Mutation trials on a minibinder against FliJ

The target is the flagellar FliJ protein.

Target sequence: MAPPREKIFEKVALKQRLDVMRKSRSLAVLREELQKTESLCEQLDAILKDIMTRTGEQSVASLRADSWYRTNVLEQLKTLENRGQFLRTEINDANTELAKVRRKETRALEAARDQKRQRLEKAEQKRESELPLRNKRGVIR

Starting binder sequence: DRSARRKLRALRRQAPLFRREIEEAEREDPEGADRFQRFASIISQRLSMEKDDAERRIRRERR

Modelled complex:
Amino acid sequence: MAPPREKIFEKVALKQRLDVMRKSRSLAVLREELQKTESLCEQLDAILKDIMTRTGEQSVASLRADSWYRTNVLEQLKTLENRGQFLRTEINDANTELAKVRRKETRALEAARDQKRQRLEKAEQKRESELPLRNKRGVIR
Amino acid sequence: DRSARRKLRALRRQAPLFRREIEEAEREDPEGADRFQRFASIISQRLSMEKDDAERRIRRERR
Repeated sequence: MAPPREKIFEKVALKQRLDVMRKSRSLAVLREELQKTESLCEQLDAILKDIMTRTGEQSVASLRADSWYRTNVLEQLKTLENRGQFLRTEINDANTELAKVRRKETRALEAARDQKRQRLEKAEQKRESELPLRNKRGVIR
Repeated sequence: DRSARRKLRALRRQAPLFRREIEEAEREDPEGADRFQRFASIISQRLSMEKDDAERRIRRERR
């Protein structure tokens, strides 16, 4: 005997549910990495502000250090901003794929529910057709 | 098609800091050693994250 068709759809839904869990985990990692990237940008900005708001006389060595920091901090910020853009793109793509998998799970569950309803309706119709129904509506009131 | 090893090597080239001149200048600055250490820590963290990113990309491409 073949299993009811709703069981096939339930297996499909389970497969999608497991994929939702895996993709959700991967998305959490990407979001954590973006947060770390943004935190480093904030720390670099703080170094720039410290240098730019410094007052008082500076030696030649101190002025060279400030120039070096400005150049190198800006280079690091550019690199981290590029990583942030990459991560945002990855997160957007992952969200889109997660939404697709969630929709497949929902459709599979709905298909299982519809097949179960159809099977039960056919079983009820068959049961009614096998009964002696000649007296079913013989009494009028 | 770009080699994943080439991408990882390129990320490592962003690692070197120009330390000598900074260390000389910051011996005269009470906050200088702390500032340099904060900057170096940021760079170390960035390189670690980029190494992890590159390794994840390599594994994804080989599947």

The structures and binding effects described here, however plausible, are computed predictions, not measurements.

Trial 1 gives the binder valine in place of Leu17, asparagine in place of Arg38 and glutamine in place of Ile43. Per the prediction, this appears to compromise binding severely. No reliable complex emerges. Ile43 rests against target Gln76 in the starting design, so a polar replacement may be costly, though the mutations cannot be separated. The starting design remains the current lead.

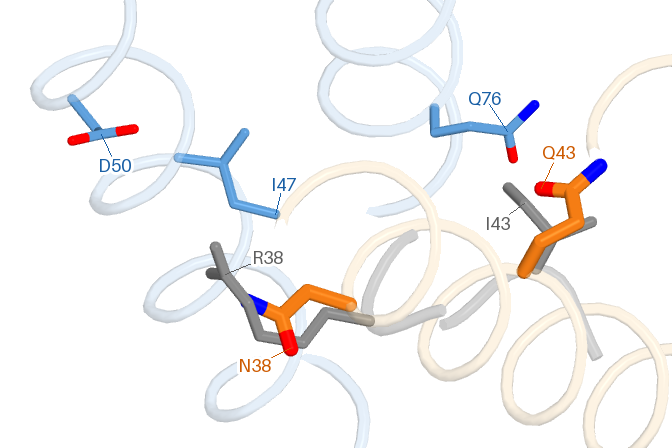
Binder Gln43 and Asn38 near target Ile47, Asp50 and Gln76, with old side chains gray, new ones orange and target residues blue. The close-ups each come from a single predicted structure, whose polar contacts are dashed; the discussion ignores those that don't recur across predictions.

Trial 2 puts methionine in place of Phe18, serine in place of Ala25, arginine in place of Glu28 and lysine in place of Arg56. In this variant, the predicted interaction is greatly weakened, and the binder cannot be placed with confidence. Losing Phe18's packing on target Trp68, or Glu28's hydrogen bond to target Ser59, may contribute.

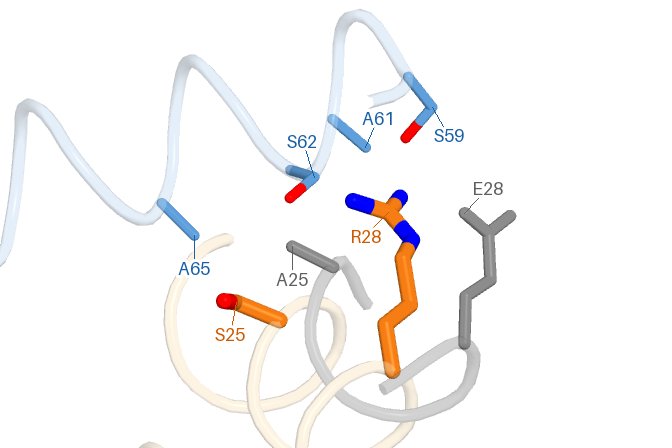
Binder Ser25 and Arg28, overlaid on the earlier pose, near target Ser59, Ala61, Ser62 and Ala65.

Trial 3 has valine in place of Leu17, glutamate in place of Phe39 and glutamine in place of Arg46. Predicted outcome: a strongly destabilized complex, with no dependable geometry. In the current lead, Phe39 on the second helix sits among target Leu44, Ile47, Trp68, Tyr69, Asn72, Val73 and Gln76. That largely hydrophobic site probably accommodates a charge poorly.

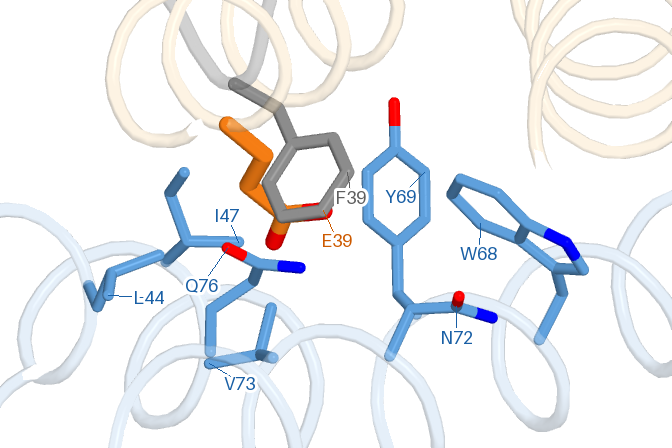
Binder Glu39, overlaid on the earlier pose, among target Leu44, Trp68, Tyr69 and Val73.

In trial 4, if isoleucine in place of Glu28, aspartate in place of Glu50, phenylalanine in place of Arg56 and isoleucine in place of Arg57 are introduced, the predicted verdict is severe impairment. Isoleucine cannot make a side-chain hydrogen bond to target Ser59, but without a credible bound structure the cause stays open.

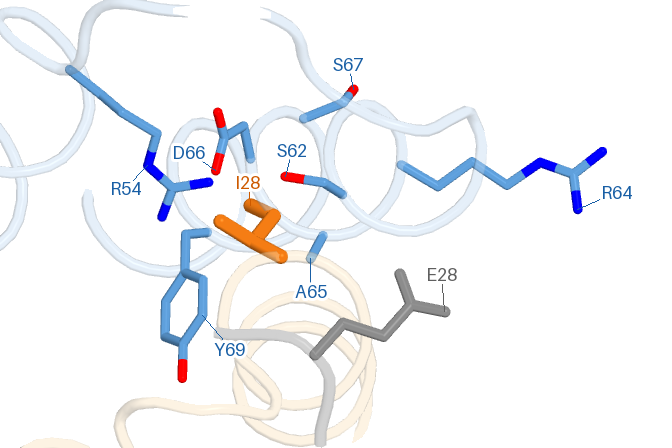
Binder Ile28, overlaid on the earlier pose, near target Ser62, Arg64 and Ala65.

Trial 5 puts leucine in place of Glu28, tyrosine in place of Phe36, asparagine in place of Arg46 and isoleucine in place of Leu47. With these mutations, the complex is expected to form more readily. Position 28, on the first helix, trades its hydrogen bond for nonpolar packing on target Ala61. Tyr36 lies against target Tyr69, where Phe36 has a backbone hydrogen bond. Asn46 keeps target Leu80 but releases target Gln76, and Ile47 has no lasting contact.

Elsewhere, binder Ala25 gains target Trp68 and binder Asp29 gains target Ser62, while some packing on target Ile47 and Ile51 is lost. Better seating of the first helix and loop may explain the gain, though no single mutation can be credited. This becomes the current lead.

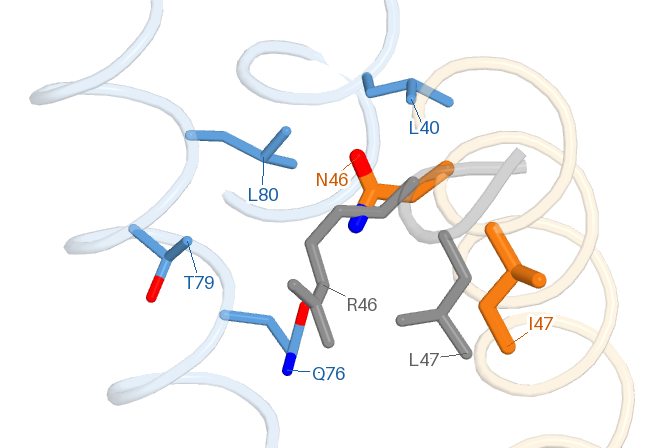
Binder Asn46 and Ile47 with target Leu40, Gln76, Thr79 and Leu80.

Trial 6 has leucine in place of Glu21 and glutamate in place of Asp29. Computed for this pair: far weaker binding, with no trustworthy pose. In the current lead, Glu21 touches target Trp68, and loop residue Asp29 pairs with target Arg54 and hydrogen-bonds to target Ser62. A longer acid may fit those polar partners badly.

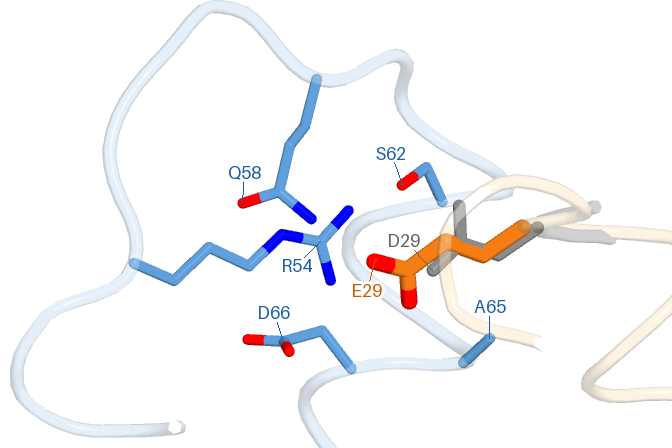
Binder Glu29, overlaid on the earlier pose, near target Arg54, Ser62 and Asp66.

Trial 7 puts methionine in place of Phe18, valine in place of both Ala25 and Leu28, and tyrosine in place of Arg35. Per the calculation, this appears to compromise binding badly. Both valines still meet the target, and Met18 only grazes it. Tyr35 keeps target Tyr69 but lacks arginine's salt bridge to target Asp66, and binder Phe39 loses target Trp68. These losses may outweigh a new bridge from binder Glu50 to target Arg83.

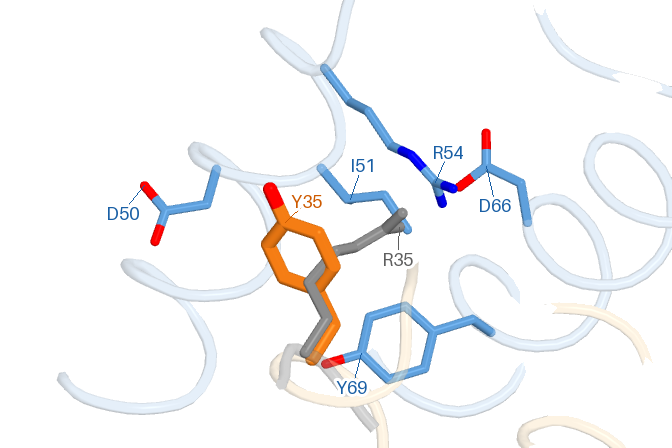
Binder Tyr35 with target Asp50, Arg54, Asp66 and Tyr69.

Trial 9's predecessor, trial 8, has aspartate in place of Glu21, leucine in place of Arg38, arginine in place of Phe39 and phenylalanine in place of Gln45. In this variant, the modelled interaction is sharply weakened, and no convincing complex appears. A plausible cause is again a charge, now positive, facing the hydrophobic site around target Leu44 and Val73.

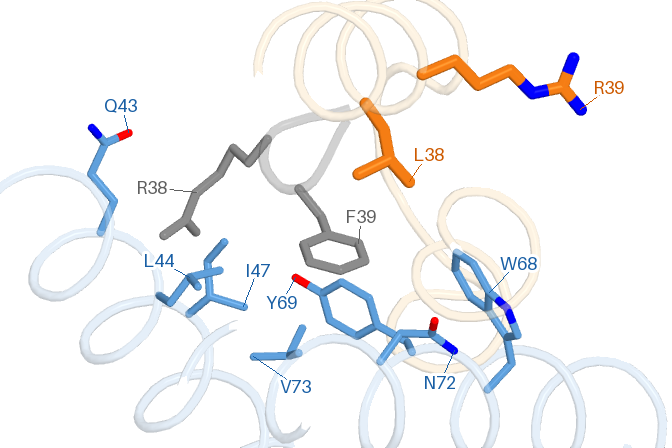
Binder Arg39 and Leu38, overlaid on the earlier pose, near target Leu44, Ile47, Tyr69 and Val73.

Trial 9 puts glutamate in place of Arg35 and lysine in place of Arg56. Predicted outcome: a much less stable complex. Glu35 pairs with target Arg54, but gives up target Asp66 and sits near the like charge of target Asp50. Lys56 keeps neither arginine's packing on target Val29 nor its bridge to target Glu33, and binder Phe39 loses target Trp68. Relieving the repulsion between binder Arg35 and target Arg54 seems insufficient to offset all this.

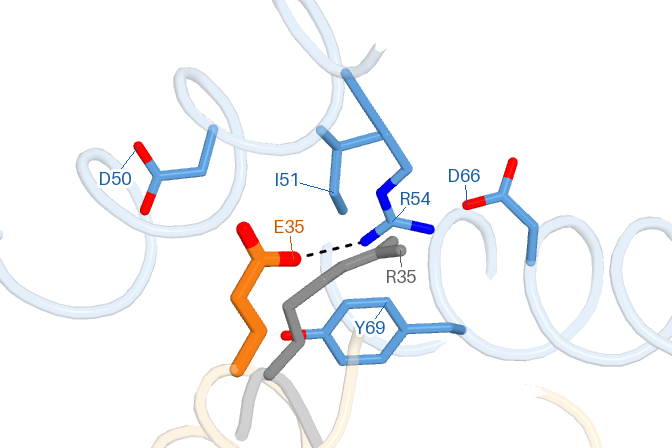
Binder Glu35 with target Asp50, Arg54, Asp66 and Tyr69.

In trial 10, if glutamine in place of Arg38 and methionine in place of Ile42 are introduced, the computed verdict is impairment. Gln38 loses hold of target Ile47, while Met42 reaches it and keeps target Leu40, Gln43 and Leu44. The lost arginine or methionine's greater flexibility may be responsible, but the contacts do not settle it.

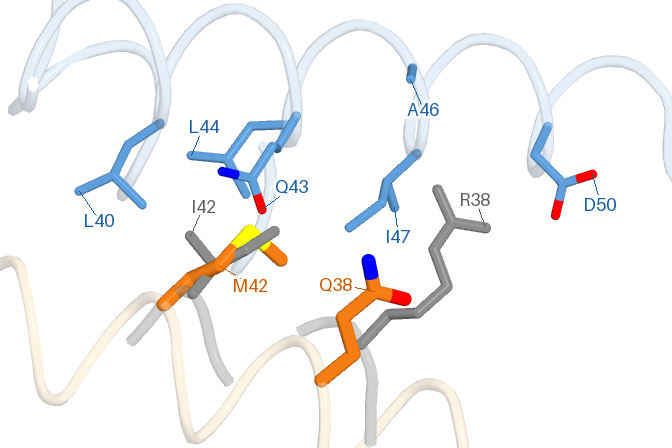
Binder Met42 and Gln38 with target Leu40, Gln43, Leu44 and Ile47.

Trial 11 has tryptophan in place of Asp29, leucine in place of Tyr36, phenylalanine in place of Arg38 and valine in place of Ile42. With these mutations, the complex is predicted to form less readily. All the new side chains touch the target, Trp29 broadly, but the salt bridge to target Arg54 disappears, and binder Arg35 switches from target Asp66 to Asp50. Added bulk may be a poor substitute for those charge pairs.

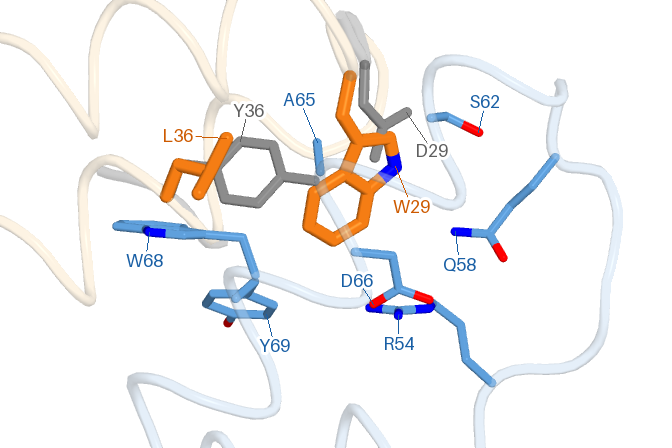
Binder Trp29 and Leu36 with target Arg54, Ser62, Asp66 and Tyr69.

Trial 12 puts lysine in place of Ala25, valine in place of Leu28, phenylalanine in place of Tyr36 and isoleucine in place of Met49. Computed for this set: weaker binding. Lys25 and Phe36 add contact with target Ala65, and Ile49 keeps target Lys36. However, the shorter Val28 only brushes target Ala61, and binder Asp29 nears the like charge of target Asp66. Either could be unfavorable.

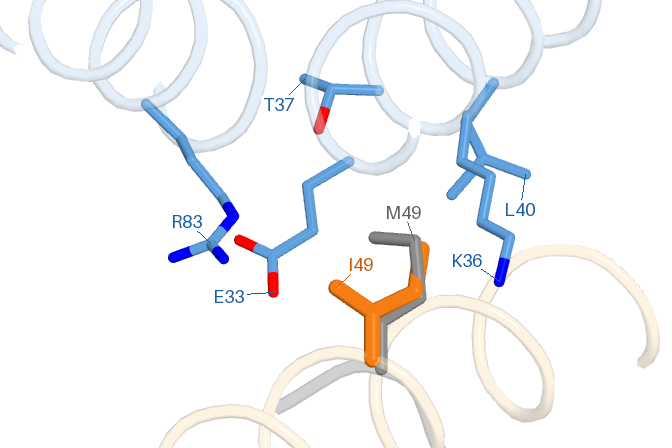
Binder Ile49 with target Glu33, Lys36, Leu40 and Arg83.

Trial 13 has aspartate in place of Glu21 and valine in place of Gln45. Per the prediction, this appears roughly neutral. Asp21 still meets target Trp68 and Val45 still meets target Leu40, suggesting that neither contact demands one particular side chain. The pair is not carried forward.

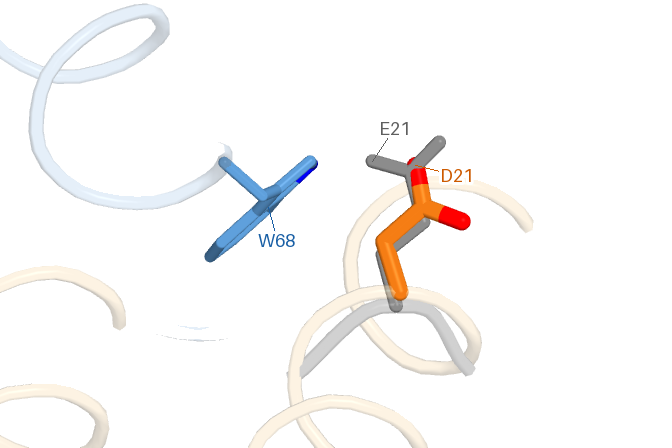
Binder Asp21 beside target Trp68.

Trial 14 puts asparagine in place of Gly32 and glutamine in place of Arg63. In this variant, the predicted interaction is strengthened. Neither the loop position nor the terminal one touches the target steadily, before or after, and binder Asp29 loses its hydrogen bond to target Ser62, so the contacts do not explain the gain. Both mutations join the current lead.

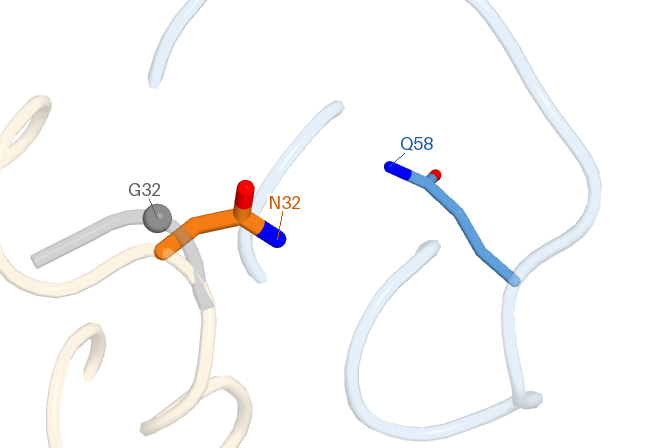
Binder Asn32 with target Gln58.

Trial 15 has lysine in place of Asp29, leucine in place of both Arg35 and Arg56, and glutamate in place of Arg38. Modelled outcome: a heavily destabilized complex. Binder positions 35, 38 and 56 lose their salt bridges to target Asp66, Asp50 and Glu33 respectively, and Glu38 now faces a like charge. A new bridge from Lys29 to target Asp66 and wider packing by Leu35 apparently cannot compensate.

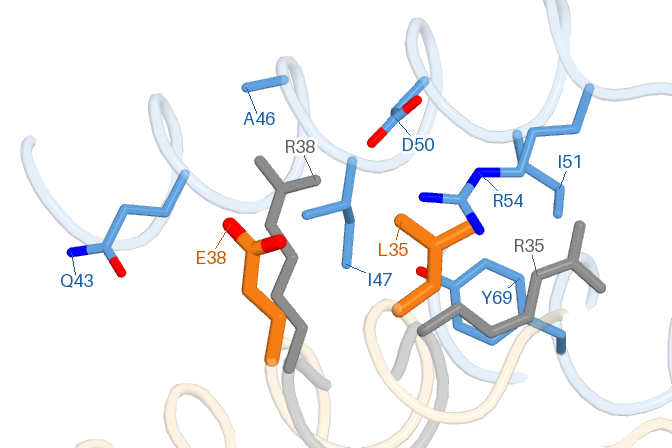
Binder Leu35 and Glu38 with target Ile47, Asp50, Arg54 and Tyr69.

In trial 16, if phenylalanine in place of Leu28 and methionine in place of Phe39 are introduced, the predicted verdict is major impairment. The binder's placement becomes uncertain. Methionine is hydrophobic, so the site beside target Trp68 and Tyr69 may need a ring specifically, although crowding by Phe28 near target Ala61 is also possible.

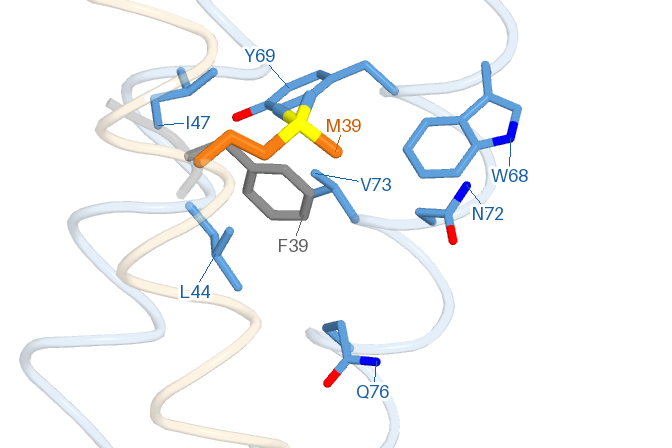
Binder Met39, overlaid on the earlier pose, among target Leu44, Trp68, Tyr69 and Val73.

Trial 17 puts glutamine in place of Glu21, glycine in place of Glu31 and glutamate in place of Gln45. With these mutations, the complex is expected to form about as readily. Gln21 keeps target Trp68, Glu45 keeps target Leu40, and loop position 31 still has no steady partner. Charge seems to matter little here, and the current lead stands.

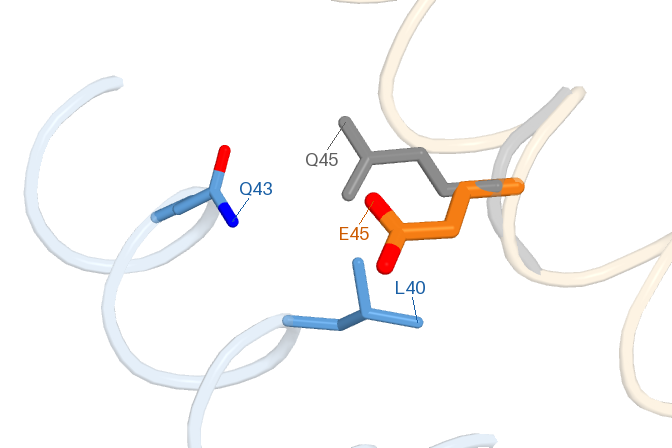
Binder Glu45 with target Leu40 and Gln43.

Trial 18 has glutamate in place of Gln14, valine in place of Ile22 and leucine in place of Met49. Computed for this set: tighter binding. Position 14 remains without a steady contact, Val22 keeps target Trp68, and Leu49 keeps target Lys36 while leaving target Arg83. Binder Arg35, Tyr36 and Asn46 gain packing on target Arg54, Ala65 and Leu80 respectively, which suggests a closer overall fit. This becomes the current lead.

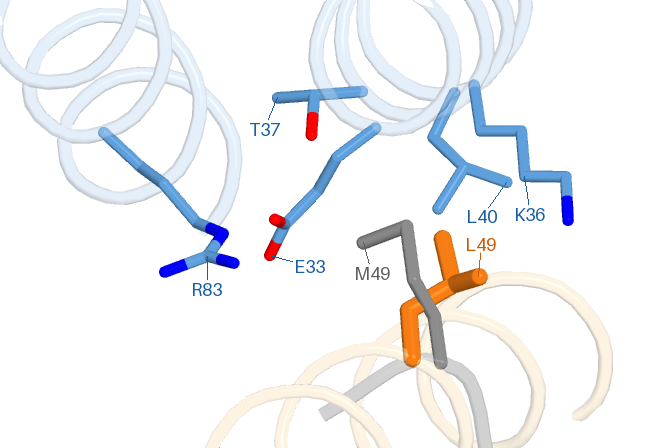
Binder Leu49 with target Glu33, Lys36, Leu40 and Arg83.

Trial 19 puts glycine in place of Glu21, lysine in place of Leu49 and proline in place of Glu50. Per the calculation, this appears to compromise binding greatly. Gly21 loses a hydrogen bond and most contact with target Trp68, while Lys49 and Pro50 let go of target Lys36 and Arg83. Binder Arg57 also loses its bridge to target Glu90. Glycine and proline tend to destabilize helices, which may add to the damage.

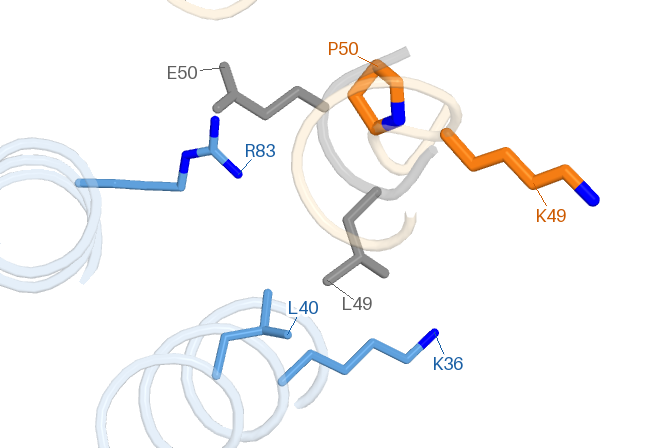
Binder Lys49 and Pro50 with target Lys36, Leu40 and Arg83.

The best design is that of trial 18, predicted to bind far better than the start. It carries Glu14, Val22, Leu28, Asn32, Tyr36, Asn46, Ile47, Leu49 and Gln63.

Final binder sequence: DRSARRKLRALRREAPLFRREVEEAERLDPENADRYQRFASIISQNISLEKDDAERRIRRERQ

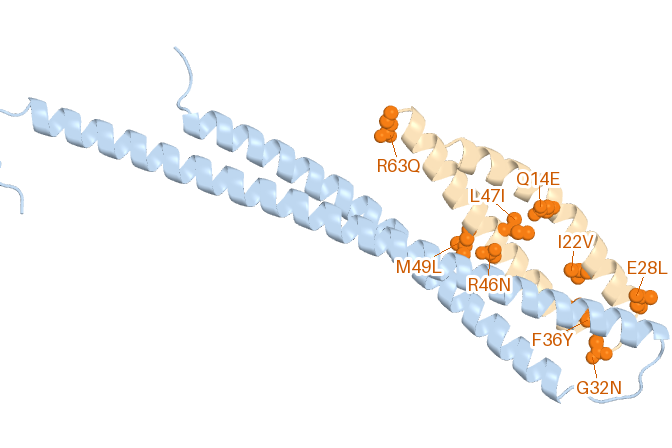
The final complex, with the target pale blue, the binder pale orange and side chains that differ from the start as orange spheres.

Because mutations always come in groups, the preference at any one position is an inference. The predictions favor a binder centered on aromatic Phe39, set among target Leu44, Trp68, Tyr69 and Val73, with hydrophobic Ile42 and Ile43 alongside and Tyr36 against target Ala65 and Tyr69. On the binder's first helix, Phe18, Glu21, Val22 and small Ala25 gather around target Trp68, while Leu28 reaches target Ala61. Farther along its second helix, compact Asn46 and nonpolar Leu49 meet target Leu80 and Lys36.

Around this core, the predictions favor specific charges. Binder Asp29 pairs with target Arg54, and binder Asp53, Arg56 and Arg57 pair with target Arg83, Glu33 and Glu90. Arginines at binder positions 35 and 38 offer long side chains for packing and positive charge near target Asp66 and Asp50, although their salt bridges do not appear in the final model.

Binder positions 21 and 45 tolerate modest substitutions. The predictions disfavor variants that remove the ring at 39, replace Asp29 or the arginines at 35, 38 and 56, or put glycine and proline into the contacting helices, even when they add contacts elsewhere.